Interviewer: The target is the transcriptional regulator MraZ from Actinomycetota, with this sequence: MFLGEFQHSLDAKGRIILPSKIRSELESGLVITRAPDGCLWVMARADFYAWADRLRERARMGDPRWRDVLRFIFSGAHEDRPDRQGRISVPEHLREHAGLEREVTIAGADDRIEVWKRERWEERRAAAAARMGEDLGDLGF

The starting minibinder is: HKKTEEEEDEAQERFLNQFPKDYDQMMANVEADAAAAVAAGMDPKEAYQKAFSKQYSKFHSKMMKNLLEFLQ

Structure prediction before any mutation:
Amino acid sequence: MFLGEFQHSLDAKGRIILPSKIRSELESGLVITRAPDGCLWVMARADFYAWADRLRERARMGDPRWRDVLRFIFSGAHEDRPDRQGRISVPEHLREHAGLEREVTIAGADDRIEVWKRERWEERRAAAAARMGEDLGDLGF
Amino acid sequence: HKKTEEEEDEAQERFLNQFPKDYDQMMANVEADAAAAVAAGMDPKEAYQKAFSKQYSKFHSKMMKNLLEFLQ
């Protein structure tokens, strides 16, 4: 389980230092992939493979549509392991997807962490807070 | 039990039916984006590469969102 919000930097080689609080859960290996809304998801490697195994079980019926889905899931996944300083490398294609610049936010999201361009994270958080206030108002809060 | 299993089956079918449509739409968008970029003066090879990279990212992230909604 991943909790918290951390402000970090992307270095010139495309690396980000993982916060020490979450590093131990990821030190045996991790997977980075594209996420909706222009961020990246990072999962422990073991969790990603357990998740993929559940998909394979659902695909045991031989439906060819599952084979294509699995192909894109695995081809879109970047496996890495934190180095001695706790850094992970973010490939250029994933940096482009998320629009990553020097300032990044790492946010815990229960079973994964999210990597955001800091500015975009602030905009999304502000928009989400405003939407939540409107929804509660509709329910009479 | 029955409601949960039935809900999963319906979600799986929606996901699997939408996936190939999303892929075909991605490829159509690549062609349209590349053609527009070429018309605006971009090198055709560069136009296709940029269009594909952009549209593939959108397709892949939509696939991941839909998949997680299915798996919950």

Designer: All structures and effects here are computed predictions, and none has been confirmed by experiment.

Interviewer: The first round is Phe19His. The binder's Phe19, in helix 1, lies against the target's Asp68, Val69 and Phe72. What happens?

Designer: Predicted binding is much weaker, and the binder has no reliable placement. Histidine is smaller and more polar, so it probably covers Val69 and Phe72 poorly. The starting design remains the parent sequence.

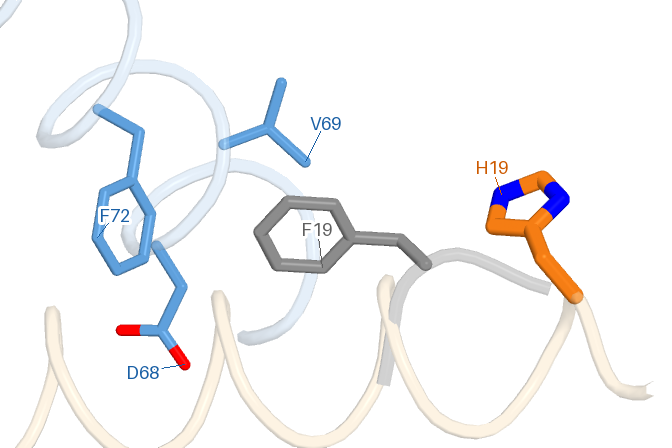
Phe19His beside the target's Asp68, Val69 and Phe72, with the old side chain gray, the new one orange and target residues blue. Throughout, dashed lines are the polar contacts of just the one model drawn; only those that persist from model to model count as bonds in the text.

Interviewer: What about Phe19Tyr/Ser61Gln? The binder's Ser61, in helix 2, only grazes the target's Ala35, Pro36 and His97.

Designer: The pair is predicted to be strongly deleterious, leaving the docking uncertain, and is dropped. A hydroxyl may fit badly at position 19, but Gln61 could also be responsible.

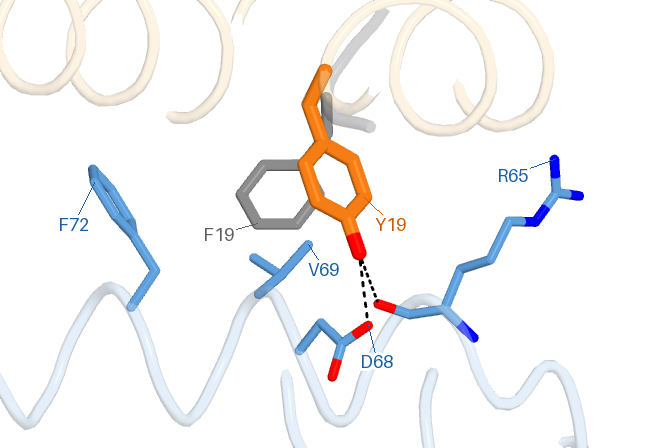
Phe19Tyr with the target's Arg65, Asp68, Val69 and Phe72.

Interviewer: Ser57Ile replaces a helix 2 serine that hydrogen-bonds to the target's Arg34.

Designer: Predicted binding is about the same, so serine stays. Ile57 rests on the target's His97, while the binder's His60 gains packing but loses its hydrogen bond to the backbone of target Phe72. Gains and losses may cancel.

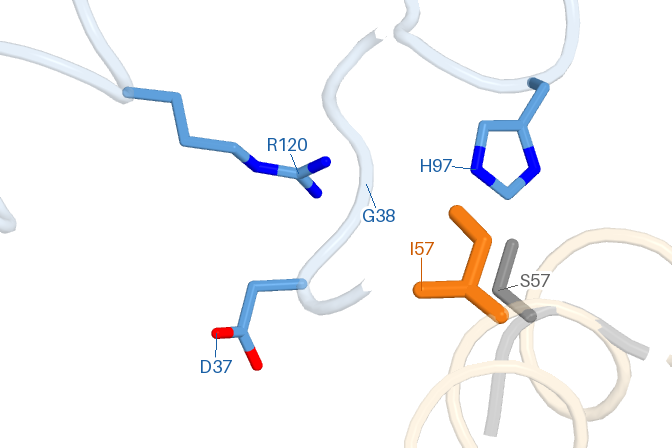
Ser57Ile with the target's Asp37, Gly38, His97 and Arg120.

Interviewer: And His60Tyr? Besides that backbone bond, this histidine touches the target's Arg34 and Gly76.

Designer: Predicted binding is stronger, and Tyr60 enters the parent sequence. It hydrogen-bonds to the target's Thr33 and packs against Arg34, and the binder's Ser53 picks up a hydrogen bond to target Glu96. A less polar side chain than histidine may suit this site.

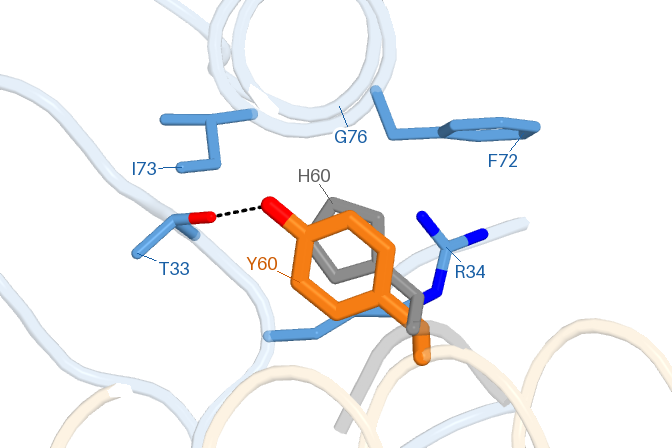
His60Tyr with the target's Thr33, Arg34, Phe72, Ile73 and Gly76.

Interviewer: Next is Glu8Leu/Leu68Glu. The binder's Glu8, in helix 1, has no consistent partner, and its Leu68, in helix 2, leans on the target's Trp41.

Designer: Together they are predicted to be beneficial, and both are carried forward. Leu8 packs against the target's Arg58. Glu68 still touches Trp41, and adds a hydrogen bond to Trp51 and a salt bridge with Arg112. The binder's Asp9 also pairs with target Arg60. An acid plausibly suits a spot offering both a ring NH and a positive charge, though either substitution could supply the gain.

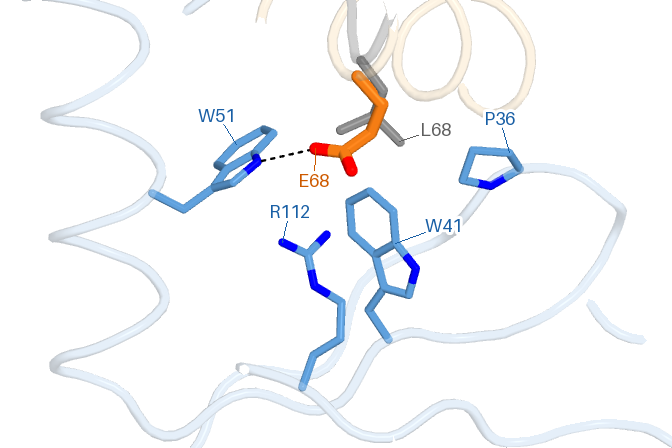
Leu68Glu with the target's Pro36, Trp41, Trp51 and Arg112.

Interviewer: Then comes Tyr60Phe/Glu68Leu. In this parent sequence, Tyr60 contacts the target's Arg34, Phe72, Ile73 and Gly76 and hydrogen-bonds to the Ile73 backbone. Glu68 has the partners you just named.

Designer: Here predicted binding is weaker, so neither is kept. Phe60 retains only Arg34 and Ile73, and Leu68 only Trp41. Losing the polar links probably matters, but I cannot divide the cost between the positions.

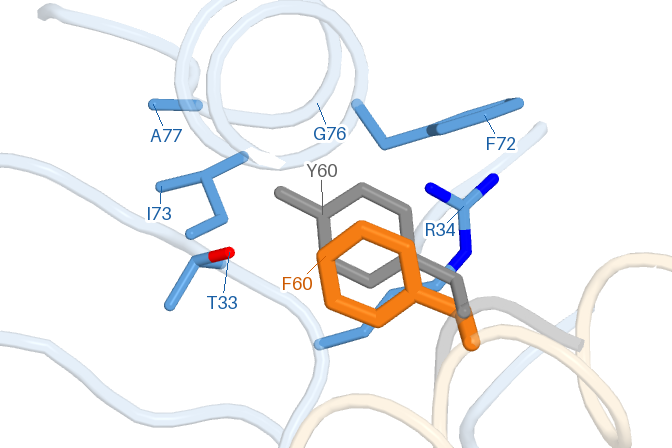
Tyr60Phe with the target's Thr33, Arg34, Phe72, Ile73, Gly76 and Ala77.

Interviewer: How does Gln12Leu/Phe19Tyr fare? Gln12, in helix 1, packs against the target's Arg60 and Trp66, hydrogen-bonding to the former's backbone and to the latter. Phe19 still covers Asp68, Val69 and Phe72.

Designer: Predicted binding is far weaker, with no dependable arrangement of the chains, and the pair is discarded. Leucine's side chain cannot make glutamine's hydrogen bonds. Tyr19 again falls under suspicion, though it has not been tried alone.

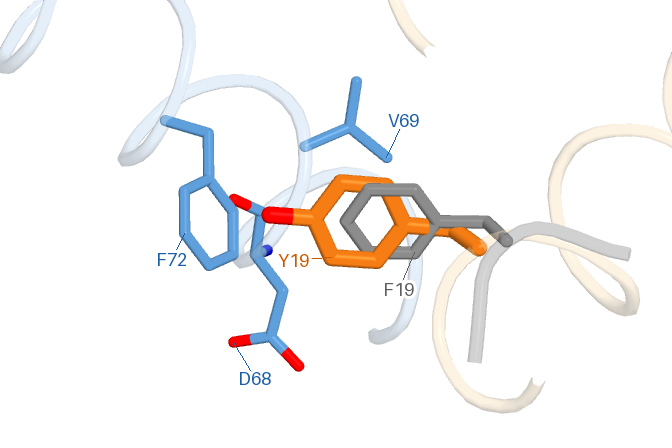
Phe19Tyr with the target's Asp68, Val69 and Phe72.

Interviewer: Leu71Tyr sits near the end of helix 2. The leucine touches the target's Trp51, Arg54 and Leu55, and its backbone hydrogen-bonds to Arg58.

Designer: That is predicted to be deleterious, so leucine stays. Tyr71 keeps those neighbors and hydrogen-bonds to the Leu55 backbone, but the binder's Glu68 loses its links to target Trp51 and Arg112. The larger ring may nudge the helix end out of position.

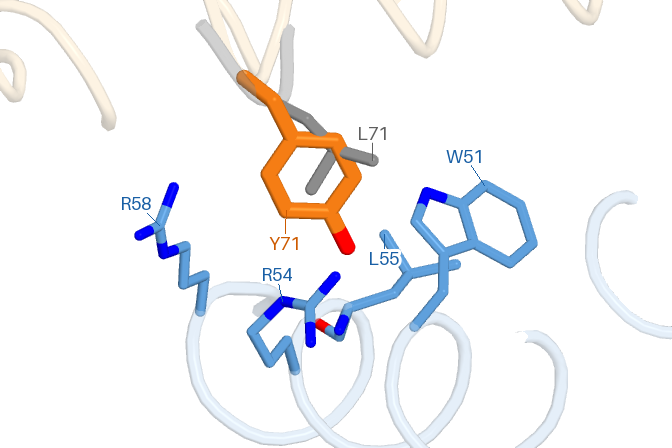
Leu71Tyr with the target's Trp51, Arg54, Leu55 and Arg58.

Interviewer: And Leu71Val, starting from the same leucine contacts?

Designer: It is predicted to be neutral and is not adopted. Valine preserves both the packing and the backbone bond, which suggests that a compact hydrophobic side chain is enough here.

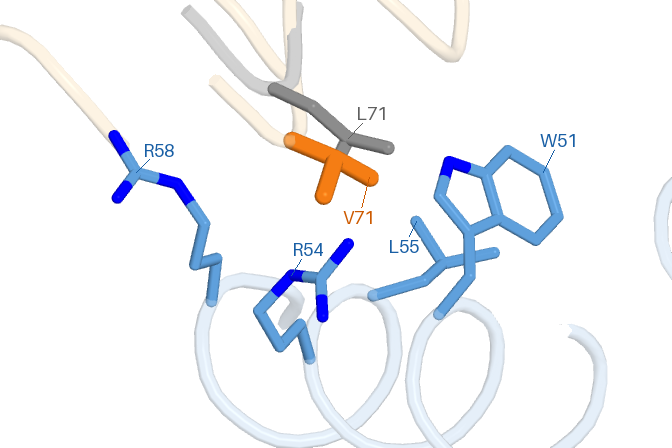
Leu71Val with the target's Trp51, Arg54, Leu55 and Arg58.

Interviewer: Consider Leu16Arg/Glu68Lys. Leu16, in helix 1, rests on the target's Asp63, Arg65 and Trp66, while Glu68 engages Trp41, Trp51 and Arg112.

Designer: Predicted binding is much weaker, and no trustworthy complex emerges. Each substitution puts a positive charge near a target arginine, Arg65 or Arg112, so repulsion at either site could contribute. The parent sequence stands.

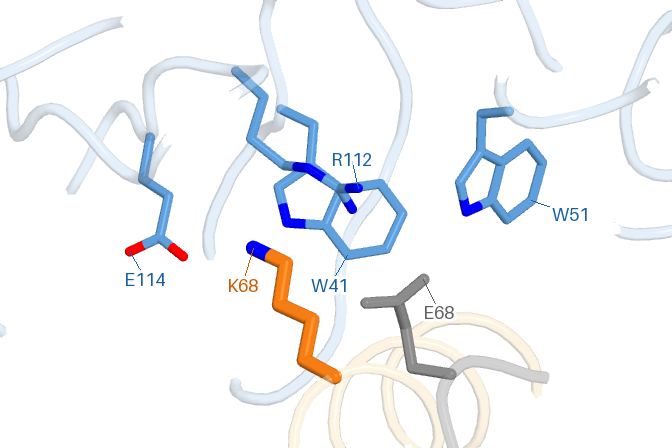
Glu68Lys with the target's Trp41, Trp51, Arg112 and Glu114.

Interviewer: What of Phe15Met/Phe59Tyr? Phe15, in helix 1, contacts the target's Trp66 and Val69, and Phe59, in helix 2, meets its Phe72.

Designer: This combination is predicted to be highly deleterious, with the binder's position unresolved, so both phenylalanines remain. Methionine gives up a flat ring and tyrosine adds polarity. Either might disturb the hydrophobic packing.

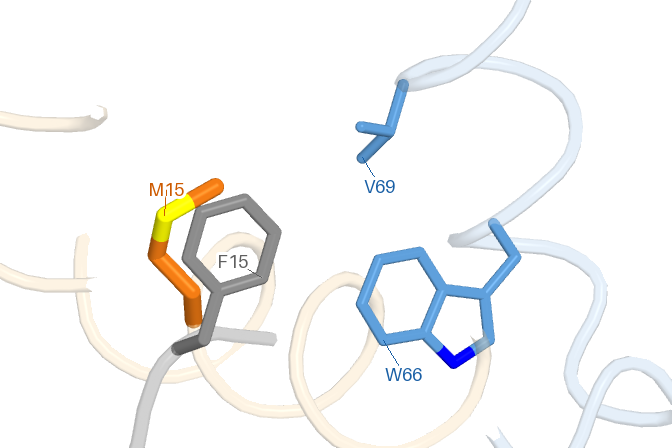
Phe15Met with the target's Trp66 and Val69.

Interviewer: Lys2Pro/Pro20Val changes a residue in the binder's opening loop and another in helix 1. Neither makes lasting contact with the target.

Designer: With these, predicted binding is stronger, and both join the parent sequence. Val20 packs against the target's Arg65, while Pro2 still has no regular partner. Removing a proline may also steady helix 1, although the two effects are not separated.

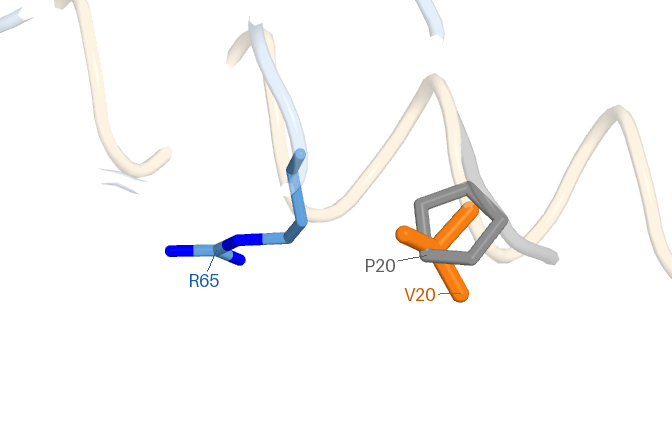
Pro20Val with the target's Arg65.

Interviewer: Now Lys3Met/Asp9Glu. The loop residue Lys3 sits near a like charge, the target's Arg58, and Asp9 in helix 1 forms a salt bridge with its Arg60.

Designer: Predicted binding is essentially unchanged, and the pair is left behind. Met3 only brushes Arg58, and Glu9 loses the bridge. Relief from repulsion may offset that loss, or both contacts may matter little.

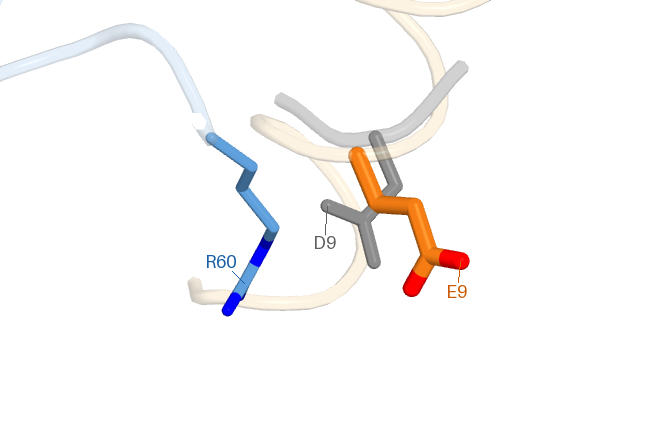
Asp9Glu with the target's Arg60.

Interviewer: Leu67Glu alters a helix 2 residue surrounded by the target's Trp51, Leu55, Trp66, Val69 and Ile73.

Designer: Predicted binding is far weaker, without a credible docked structure, so Leu67 is retained. Burying a carboxylate among hydrophobic side chains probably strips away its water without supplying a countercharge. The neighboring Glu68, by contrast, can reach target Arg112.

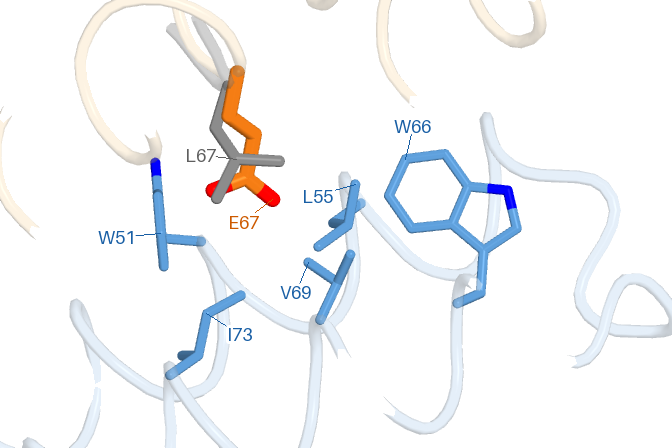
Leu67Glu with the target's Trp51, Leu55, Trp66, Val69 and Ile73.

Interviewer: What does Tyr60Ile do? The tyrosine hydrogen-bonds to the target's Thr33 and Ile73 backbone, and packs against Arg34, Phe72, Ile73 and Gly76.

Designer: The effect is predicted to be neutral, and tyrosine stays. Ile60 touches the target's Arg34, Phe72 and His97, while the binder's Ser57 switches its hydrogen bonding from Arg34 to His97. Neither ring nor hydroxyl seems essential, perhaps because neighboring contacts can compensate.

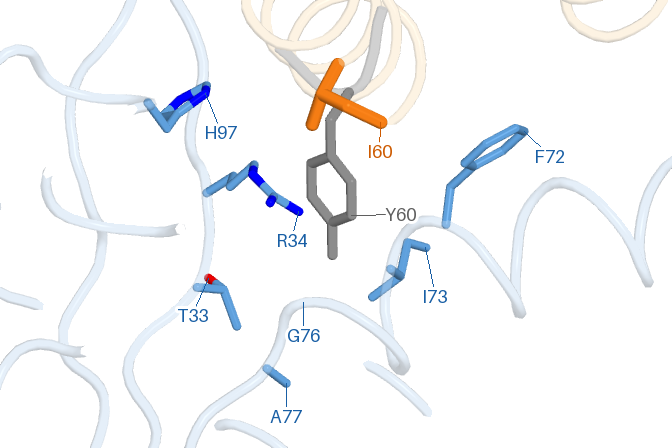
Tyr60Ile with the target's Thr33, Arg34, Phe72, Ile73, Gly76, Ala77 and His97.

Interviewer: And Ser53Glu, in helix 2? This serine now makes only glancing contact with the target's Glu96.

Designer: There is little change in predicted binding, so it is not taken up. Glu53 forms a salt bridge with the target's Arg34 but also approaches the negative Glu96. Attraction and repulsion probably balance.

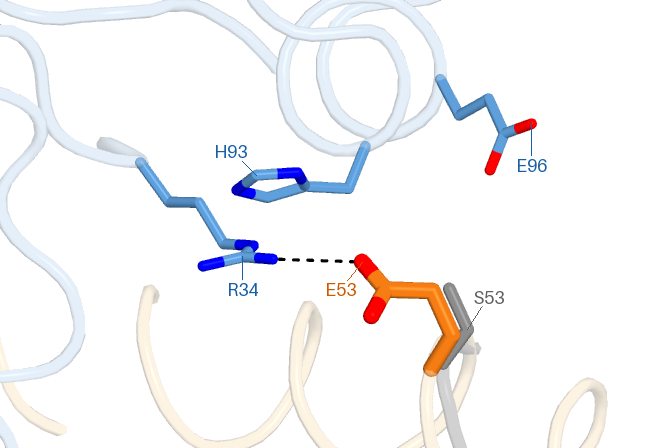
Ser53Glu with the target's Arg34, His93 and Glu96.

Interviewer: Val20Trp replaces the valine lying against the target's Arg65.

Designer: It is predicted to be deleterious, and valine is kept. Trp20 packs against the target's Asp68 instead. The binder's Asn17 loses its hydrogen bond to Arg65, and its Leu16 and Phe19 lose contact with Asp63 and Asp68 respectively. The bulky ring likely unsettles this stretch of helix 1.

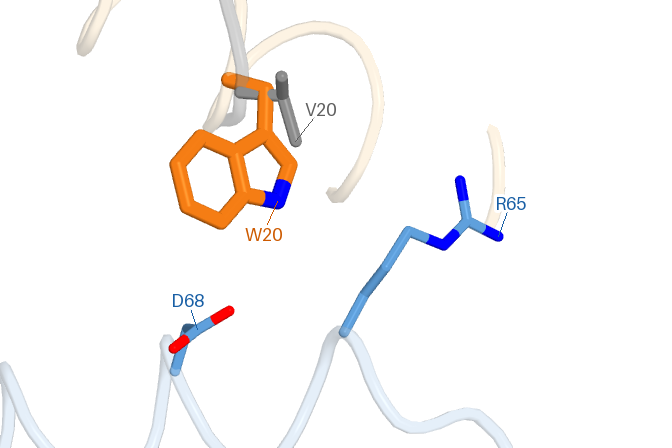
Val20Trp with the target's Arg65 and Asp68.

Interviewer: Which design comes out best overall?

Designer: The one carrying Lys2Pro/Glu8Leu/Pro20Val/His60Tyr/Leu68Glu, whose predicted binding is much stronger than the starting design's, with a confidently modelled interface. Its sequence is: HPKTEEELDEAQERFLNQFVKDYDQMMANVEADAAAAVAAGMDPKEAYQKAFSKQYSKFYSKMMKNLEEFLQ

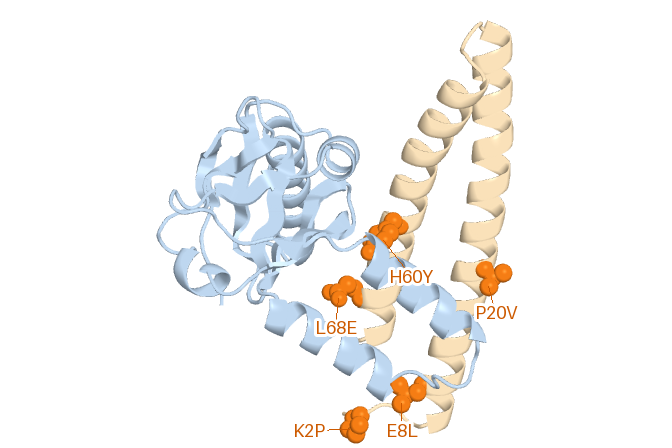
The final complex, with the target pale blue, the binder pale orange and side chains that differ from the start as orange spheres.

Interviewer: So what does this target want from a binder?

Designer: The predictions favor hydrophobic cover over the target's Trp51, Leu55, Trp66, Val69, Ile73 and Phe72. The clearest evidence is for binder Phe19 and Leu67, with Phe15, Leu16 and Phe59 supported only by paired substitutions. Binder position 60 does well with tyrosine or isoleucine, and position 71 with leucine or valine.

Around that core, they favor Glu68 facing the target's Trp51 and Arg112, Gln12 hydrogen-bonding to its Arg60 and Trp66, and Leu8 and Val20 against its Arg58 and Arg65, though each was introduced or removed alongside another change. They argue against a charge at binder position 67, more polar rings at 19, large aromatics at 20 and 71, and, less certainly, positive charges at 16 and 68.